# Reading a Nanobody Interface on a RelE/ParE Family Toxin

The target is a type II toxin-antitoxin system RelE/ParE family toxin from Alphaproteobacteria, and the binder is a nanobody; each chain is numbered sequentially from 1.

Target sequence: MGYRFSEQALNDADALYQSSLDQFGPRAAERYFAFMLNAAQFAADHPLASPERTGSSIPLRVRYFGAHLLVYQTVEGGIVIQRIFHQNQDWFDLL

Starting nanobody, the first baseline: DVQLVESGGGLVQPGGSLRLSCAASESISGVKFMAWYRQGPGEQRELVAVIVRDGSGVYADSVKGRFTISRDNAKNMVYLLMSNLRPEDTAVYYCNRLSSGPWGQGTQVTVSS

This is the structural model for those sequences.
């Protein structure tokens, strides 16, 4: 099973990488980005293992990693990662 | 549709080196992430390396310290320099945007004595 990132999710991933780089340096940023990619692959391999977010007209699921989360939608053949948020954002209101 | 064509594979001995190339049909200068994946015999496709727009690389643990991803935006090229190759690096290598499809034909790398 595979994953792809929406344009907004690619922008979110870029921002996460840049923030990690600025705050913690290149080695930490690389490790955390790899951690995010592992979470994306896990969600793609087990698309129903993460809880569905209720109250949305589109079935969205959330996979946590570290201090962040992937918001994704199941599709034929895999998942689409729609957003990546920090856990302290009001991410539910941003959906 | 952006076309991505992989090349540079071949047969090498353990400890050898190869440079893979990925030619894009459209500009990649605005593309935030480009990646190399590989698929070994009977295995699932796995991520090998990602290059960020600023040139920083992120690597799978199995290749870290041996492989280097790079990009040349002026030539619309992404490269994977593979050093100290091992038999377990034998795979078809694929270039893609940070995604698990659609896939090109890939380029075969075979590491054998």
């Amino acid at each position: 099973m595979g994953y792809r990132f929406s344009e907004q999710a690619l922008n979110d991933a870029d921002a996460l990488y840049q923030s990690s780089l600025d705050q913690f340096g290149p080695r930490a940023a690389e490790r955390y980005f790899a951690f995010m990619l592992n979470a994306a692959q896990f969600a793609a391999d087990h698309p129903l293992a993460s809880p569905e977010r209720t109250g949305s007209s589109i079935p969205l699921r959330v996979r946590y990693f570290g201090a962040h989360l992937l918001v994704y939608q199941t599709v034929e053949g895999g998942i689409v990662i729609q957003r990546i948020f920090h856990q302290n954002q009001d991410w539910f209101d941003l959906l | 549709d952006v076309q991505l064509v992989e090349s540079g594979g071949g047969l090498v001995q353990p400890g050898g080196s190869l440079r893979l190339s990925c030619a894009a049909s459209e500009s990649i200068s605005g593309v935030k992430f480009m990646a190399w994946y590989r698929q070994g015999p009977g295995e699932q496709r796995e991520l090998v390396a990602v290059i960020v727009r600023d040139g920083s690389g992120v690597y799978a643990d199995s290749v870290k310290g041996r492989f280097t991803i790079s990009r040349d935006n002026a030539k619309n090229m992404v490269y994977l320099l593979m050093s100290n190759l091992r038999p377990e690096d034998t795979a078809v290598y694929y270039c893609n945007r940070l995604s698990s499809g659609p896939w090109g034909q890939g380029t075969q790398v075979t590491v054998s004595s």

Every structure and every binding outcome described here is computed, not measured in a laboratory.

## S56E/S99L

Is the S56E/S99L variant going to bind the target worse than the baseline?

Prediction: yes, worse. S56 sits in CDR2 and hydrogen-bonds to target Y17, and E56 keeps that bond. S99, in CDR3, only grazes target R4, whereas L99 packs on target F5. Meanwhile L98 of the binder loses its own contact with F5, and binder F33 loses target L10. Binder K32 gains a salt bridge with target D14, but that does not rescue the candidate. The new leucine may simply take over a greasy contact that L98 already made. The two replacements arrive together, so neither can be blamed alone. The baseline stays.

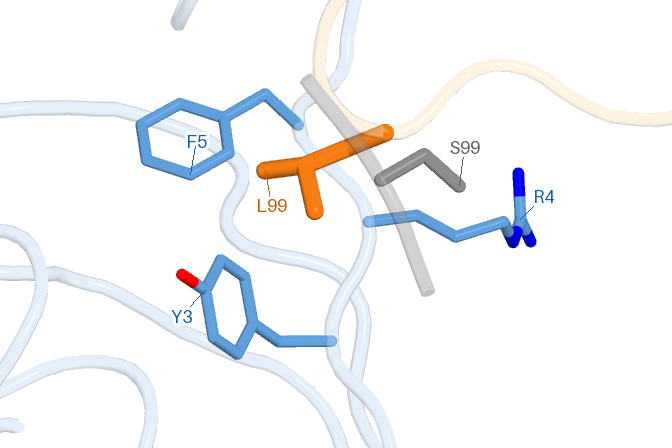
Close-up of S99L, with the old side chain in gray, the new one in orange and target residues Y3, R4 and F5 in blue. In every panel, a dashed line is a polar contact in that particular model; the text counts only contacts that most of the models share.

## L98F

If L98F went into the binder, would the complex with the target be more or less stable?

Prediction: much less stable. L98 is a CDR3 residue that packs on target F5 and L37, two hydrophobic side chains. Phenylalanine is hydrophobic too, yet F98 has no reliably modelled position at the interface. A likely reason is size: the ring is bulkier than leucine and may not fit the same space. The baseline stays.

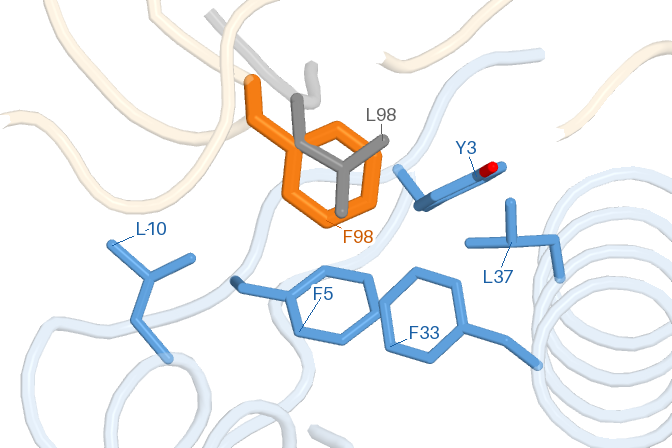
Close-up of L98F, drawn with target residues Y3, F5, L10, F33 and L37.

## F33Y

Compare the F33Y variant with the baseline: which is predicted to bind the target more tightly?

Prediction: the baseline, by a wide margin. F33 belongs to CDR1 and packs on target L10, A13, D14 and F33, a mostly hydrophobic patch. Y33 differs by one hydroxyl group, but the model cannot place it with confidence. The added polar group probably sits poorly against such greasy surroundings. The baseline stays.

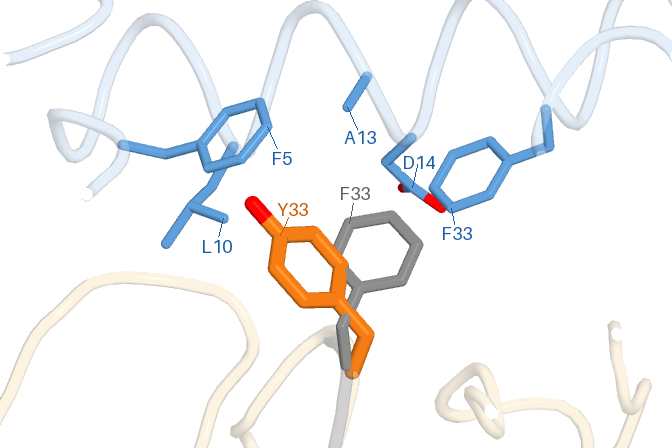
Close-up of F33Y, laid onto the earlier design's pose, with target residues F5, L10, A13, D14 and F33.

## S56T

Suppose someone swapped in S56T. Would that be an upgrade for binding?

Prediction: no, more of a wash. The hydrogen bond from this CDR2 position to target Y17 survives, and T56 also packs on target E30. Threonine keeps serine's hydroxyl and adds one methyl group, a small change that seems to alter little. The baseline stays.

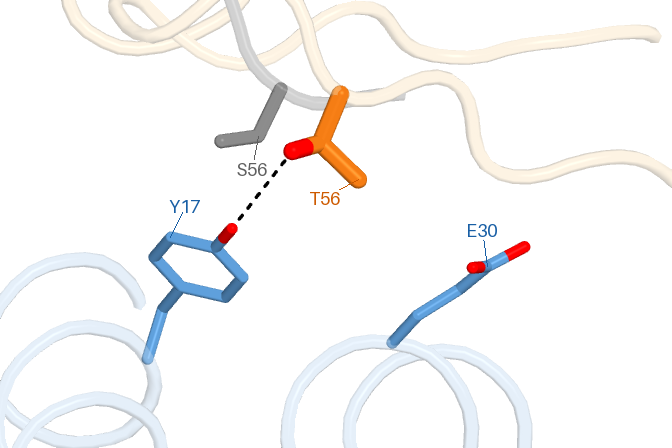
Close-up of S56T, drawn with target residues Y17 and E30.

## L98R

I'm sorry to bother you, but could you say whether L98R is a favourable change for binding the target?

Prediction: no, strongly unfavourable. In the baseline, L98 in CDR3 packs on target F5 and L37. R98 has no dependable modelled position there. Arginine is long and positively charged, and burying that charge beside hydrophobic side chains is probably costly. The baseline stays.

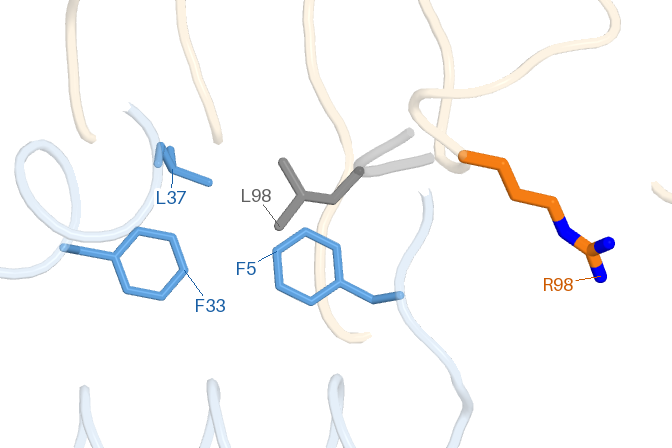
Close-up of L98R, laid onto the earlier design's pose, with target residues F5, F33 and L37.

## G57A

Is the G57A variant going to bind the target worse?

Prediction: yes, worse. G57 lies in CDR2 and makes only marginal contact with target E30, and A57 does just the same. The contacts therefore do not explain the drop. Glycine can adopt backbone shapes that other residues cannot, so the loop itself may be what suffers. The baseline stays.

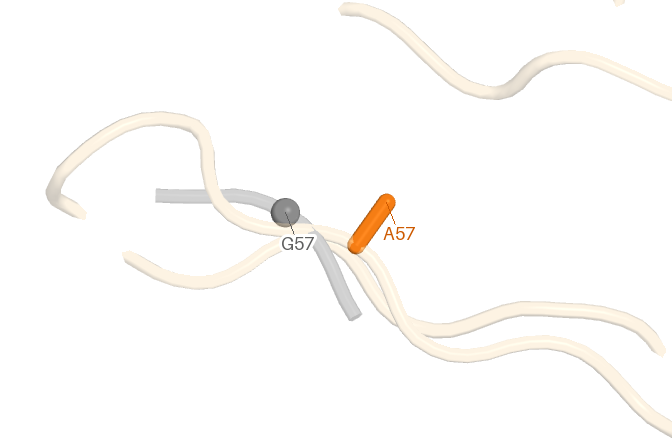
Close-up of G57A, where no target residue is near enough to be drawn.

## F33Y/G57A/S100G

If F33Y/G57A/S100G went into the binder, would the complex with the target be more or less stable?

Prediction: less stable. Y33 in CDR1 now has a modelled position and hydrogen-bonds to target D14, in place of the broad packing of F33. A57 still only brushes target E30. In CDR3, S100 hydrogen-bonds to the backbone of target Y3, and G100, with no side chain to offer, holds no steady contact. Elsewhere, K32 loses its hydrogen bond to target N11, V52 its packing on target Y17, and R53 its salt bridge with target D14. One new hydrogen bond seems poor payment for all that. F33Y and G57A each hurt on their own, but the share due to S100G cannot be separated. The baseline stays.

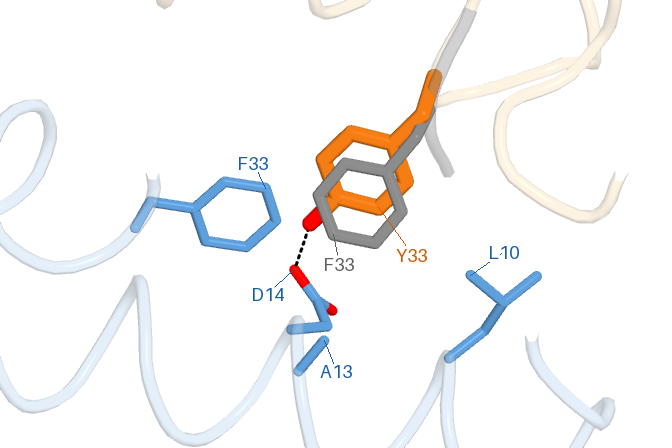
Close-up of F33Y as part of this candidate, drawn with target residues L10, A13, D14 and F33.

## K32P/S99G

Compare the K32P/S99G variant with the baseline: which is predicted to bind the target more tightly?

Prediction: the K32P/S99G variant. K32, in CDR1, hydrogen-bonds to target N11 and packs on N11 and D14; P32 keeps only the packing on D14. G99, in CDR3, makes slight contact with target Y3, R4 and F5. Binder F33 loses target L10, but V50 now packs on target F33, and R97 forms a salt bridge with target E7. That pairing of opposite charges may help offset the lost lysine contacts. Which replacement matters more is unresolved. This candidate is carried forward as the new baseline.

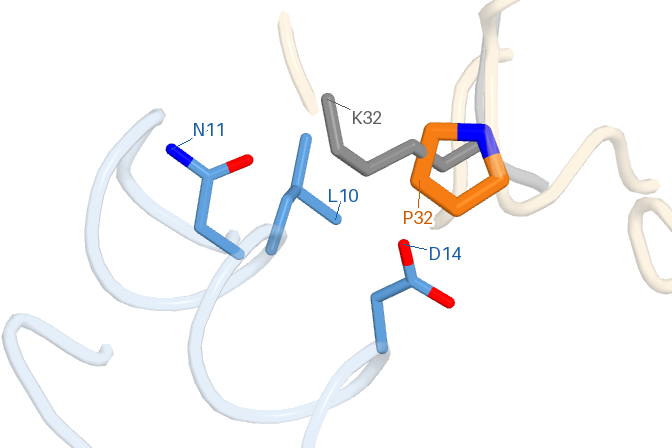
Close-up of K32P, drawn with target residues L10, N11 and D14.

## G101R

Suppose someone swapped in G101R. Would that be an upgrade for binding?

Prediction: no, more of a wash. G101 in CDR3 has no steady contact with the target, and R101 merely skims target R4. Both of those arginines are positively charged, so there is no obvious attraction to gain. The baseline stays.

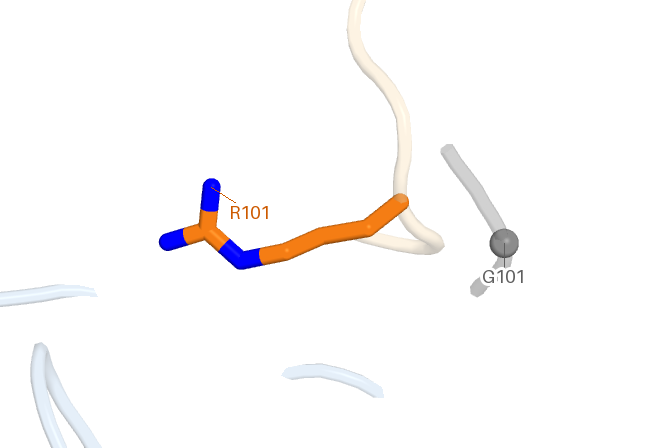
Close-up of G101R, where no target residue is near enough to be drawn.

## S56R/S100G/G101R

I'm sorry to bother you, but could you say whether S56R/S100G/G101R is a favourable change for binding the target?

Prediction: yes, favourable. In CDR2, S56 now only grazes target Y17 and E30, while R56 packs on target P26 and forms a salt bridge with E30. In CDR3, S100 gives up a hydrogen bond to the backbone of target F5, and G100 puts nothing in its place. R101 packs on target R4 despite the like charge nearby, and V50 loses its packing on target F33. The opposite charges of R56 and E30 offer a plausible reason for the gain. G101R alone is predicted to be neutral, but S56R and S100G are not tested apart, so the credit stays shared. This candidate becomes the new baseline.

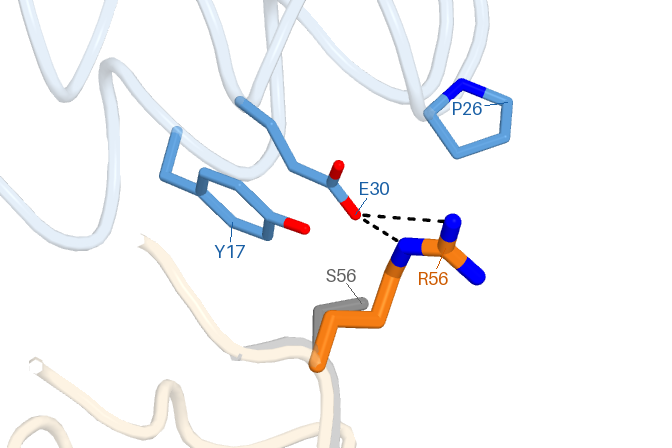
Close-up of S56R, drawn with target residues Y17, P26 and E30.

## F33W/D54E/R101H

Is the F33W/D54E/R101H variant going to bind the target worse?

Prediction: yes, far worse. The baseline has F33 in CDR1 packing on target A13, D14 and F33, D54 in CDR2 hydrogen-bonding to target Y17, and R101 in CDR3 packing on target R4. None of the three new side chains has a trustworthy modelled position. Tryptophan is larger than phenylalanine and may overfill its site, but the candidate cannot show which replacement does the damage. The baseline stays.

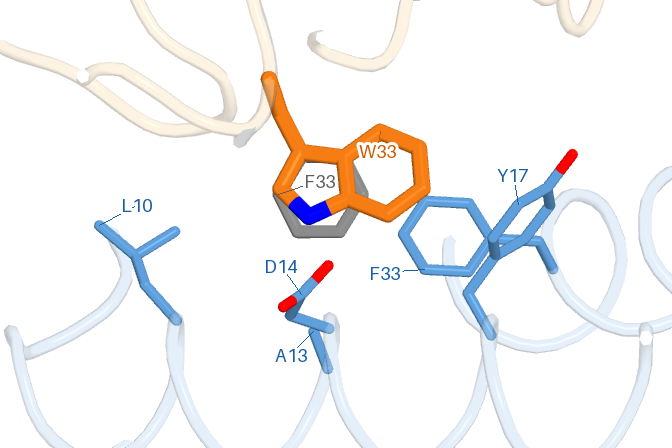
Close-up of F33W, drawn with target residues L10, A13, D14, Y17 and F33.

## V52F/V58Y/L98Y

If V52F/V58Y/L98Y went into the binder, would the complex with the target be more or less stable?

Prediction: much less stable. In CDR2, V52 packs on target Y17, and F52 reaches target Y17, E30 and F33. V58 packs on target E30, F33 and A34, and Y58 on E30, R31 and A34. In CDR3, L98 packs on target F5, F33 and L37, while Y98 touches F5 and L10 instead. The whole pose shifts: P32 picks up target L10, and binder F33 trades target A13 and D14 for F5 and L37. Three larger aromatic side chains at once may be too much bulk for the original arrangement. New contacts evidently do not guarantee a better prediction, and no single replacement can be singled out. The baseline stays.

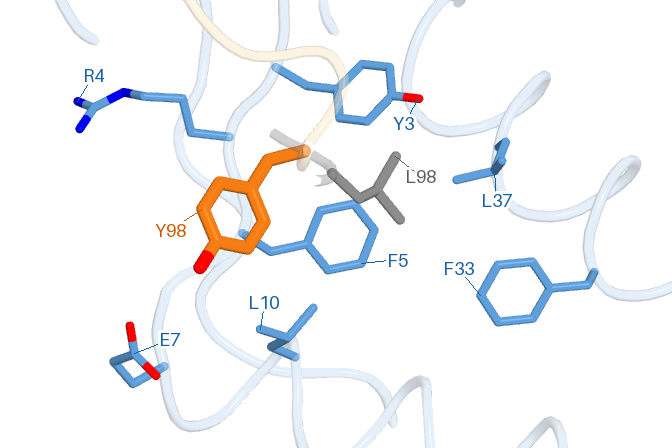
Close-up of L98Y, drawn with target residues Y3, R4, F5, E7, L10, F33 and L37.

## R53N/D54Y

Compare the R53N/D54Y variant with the baseline: which is predicted to bind the target more tightly?

Prediction: the baseline, by a wide margin. These CDR2 neighbours both make polar contacts: R53 a salt bridge with target D14, and D54 a hydrogen bond to target Y17. N53 and Y54 hold no steady contact at all. Asparagine carries no charge to pair with D14, which fits the loss, though the two replacements are not separated. The baseline stays.

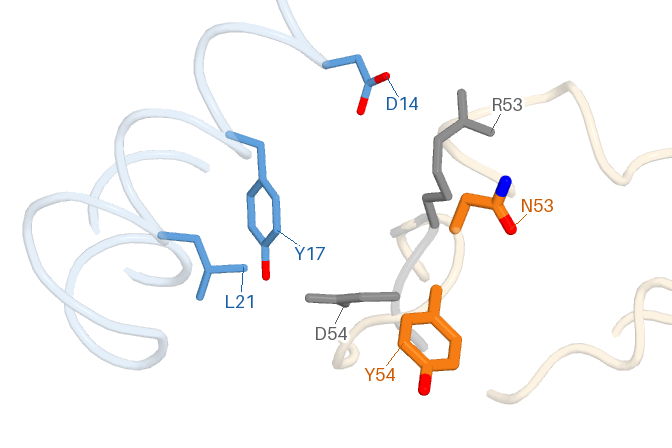
Close-up of R53N and D54Y, drawn with target residues D14, Y17 and L21.

## G57K

Suppose someone swapped in G57K. Would that be an upgrade for binding?

Prediction: no, a severe downgrade. G57 in CDR2 barely meets target E30, an acidic residue, so a lysine might look inviting on charge alone. Yet K57 has no confidently modelled position. The contacts offer no direct explanation, but a long side chain may be hard to accommodate where glycine has none. The baseline stays.

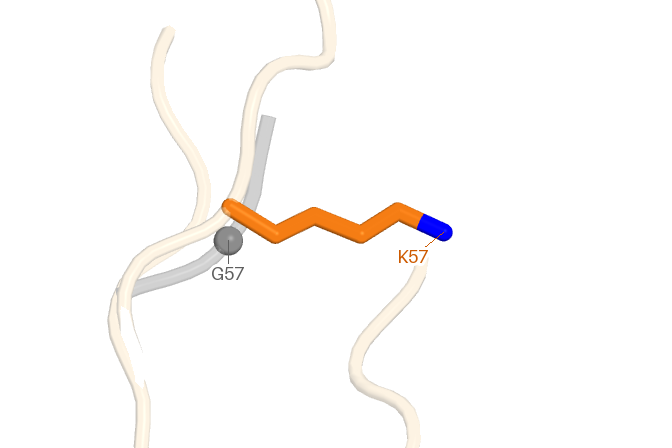
Close-up of G57K, where no target residue is near enough to be drawn.

## V52F

I'm sorry to bother you, but could you say whether V52F is a favourable change for binding the target?

Prediction: yes, favourable. V52 in CDR2 packs on target Y17, and F52 packs on both Y17 and target F33. Nearby, V58 gives up target F33 and A34 but keeps E30. A larger aromatic side chain probably suits two aromatic neighbours better than valine does. As the only replacement here, V52F earns the predicted gain outright. It is carried forward as the new baseline.

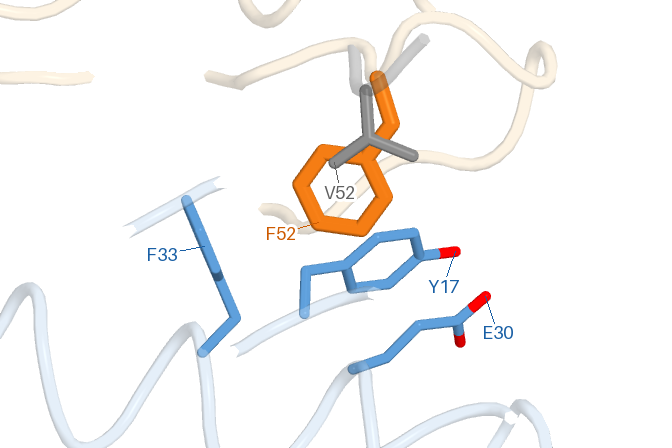
Close-up of V52F, drawn with target residues Y17, E30 and F33.

## P32T/R56H

Is the P32T/R56H variant going to bind the target worse?

Prediction: yes, far worse. T32 in CDR1 still packs on target D14, as P32 does. H56 in CDR2 still packs on target P26 and E30, and even adds a hydrogen bond to E30. What disappears is a backbone-to-backbone hydrogen bond between G99 of the binder and target F5. That loss alone hardly accounts for so large a drop, and the two replacements cannot be told apart. The baseline stays.

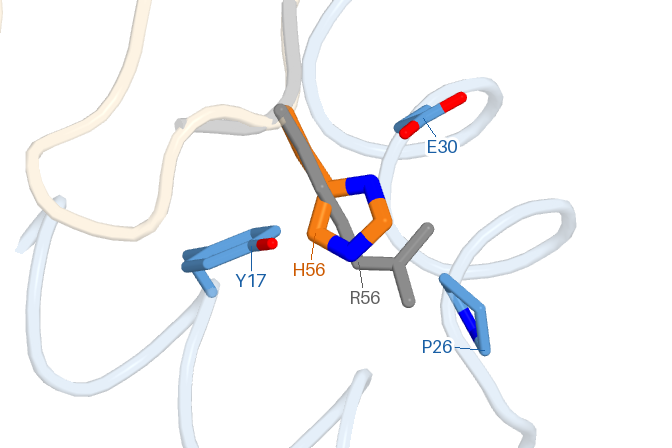
Close-up of R56H, drawn with target residues Y17, P26 and E30.

## The final design

The V52F candidate is the overall best, predicted to bind far better than the starting nanobody. It combines K32P, V52F, S56R, S99G, S100G and G101R.

Final nanobody: DVQLVESGGGLVQPGGSLRLSCAASESISGVPFMAWYRQGPGEQRELVAVIFRDGRGVYADSVKGRFTISRDNAKNMVYLLMSNLRPEDTAVYYCNRLGGRPWGQGTQVTVSS

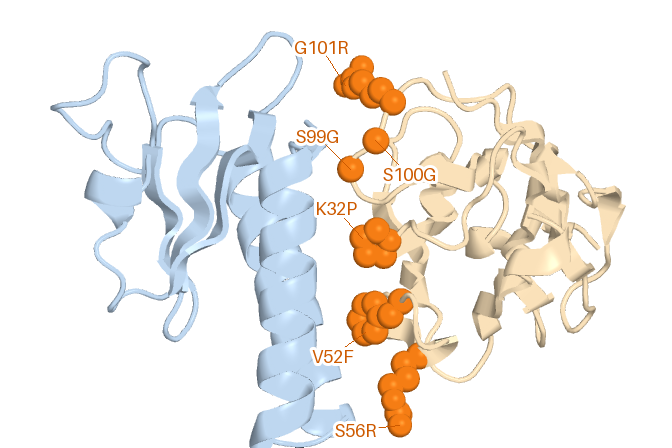
The whole final complex, with the target in pale blue, the binder in pale orange and the side chains that differ from the start as orange spheres.

## What this target wants from a binder

The predictions favor a hydrophobic core with charged and polar contacts around it. Binder F33 packs on target A13, D14 and F33, and phenylalanine is the residue to keep: tyrosine alone is predicted to be far worse, and tryptophan appears only in a failing trio. L98 packs on target F5, F33 and L37, and leucine looks equally hard to replace. Phenylalanine and arginine each fail there alone, and tyrosine fails in company. Position 52 is where more bulk pays, since phenylalanine reaches both target Y17 and F33.

Around that core, the predictions favor matching the target's acidic residues. R53 pairs with target D14 and R97 with target E7, while D54 hydrogen-bonds to target Y17. Losing R53 and D54 together is costly, though their separate worth is unknown. Position 56 tolerates serine or threonine; arginine there, near target E30, belongs to a successful trio, while glutamate and histidine occur only in losing pairs. Proline at 32 and glycine at 99 arrive in a successful pair, so their individual value remains open.

Some positions seem to want little or nothing. Glycine at 57 is best left alone, as alanine hurts and lysine hurts more, even though the contacts there are slight. Position 101 accepts arginine without clear benefit.

The predictions advise against adding polarity at 33, charge or an aromatic ring at 98, and any side chain at 57. They also warn against counting contacts as proof: several losing candidates gain new ones.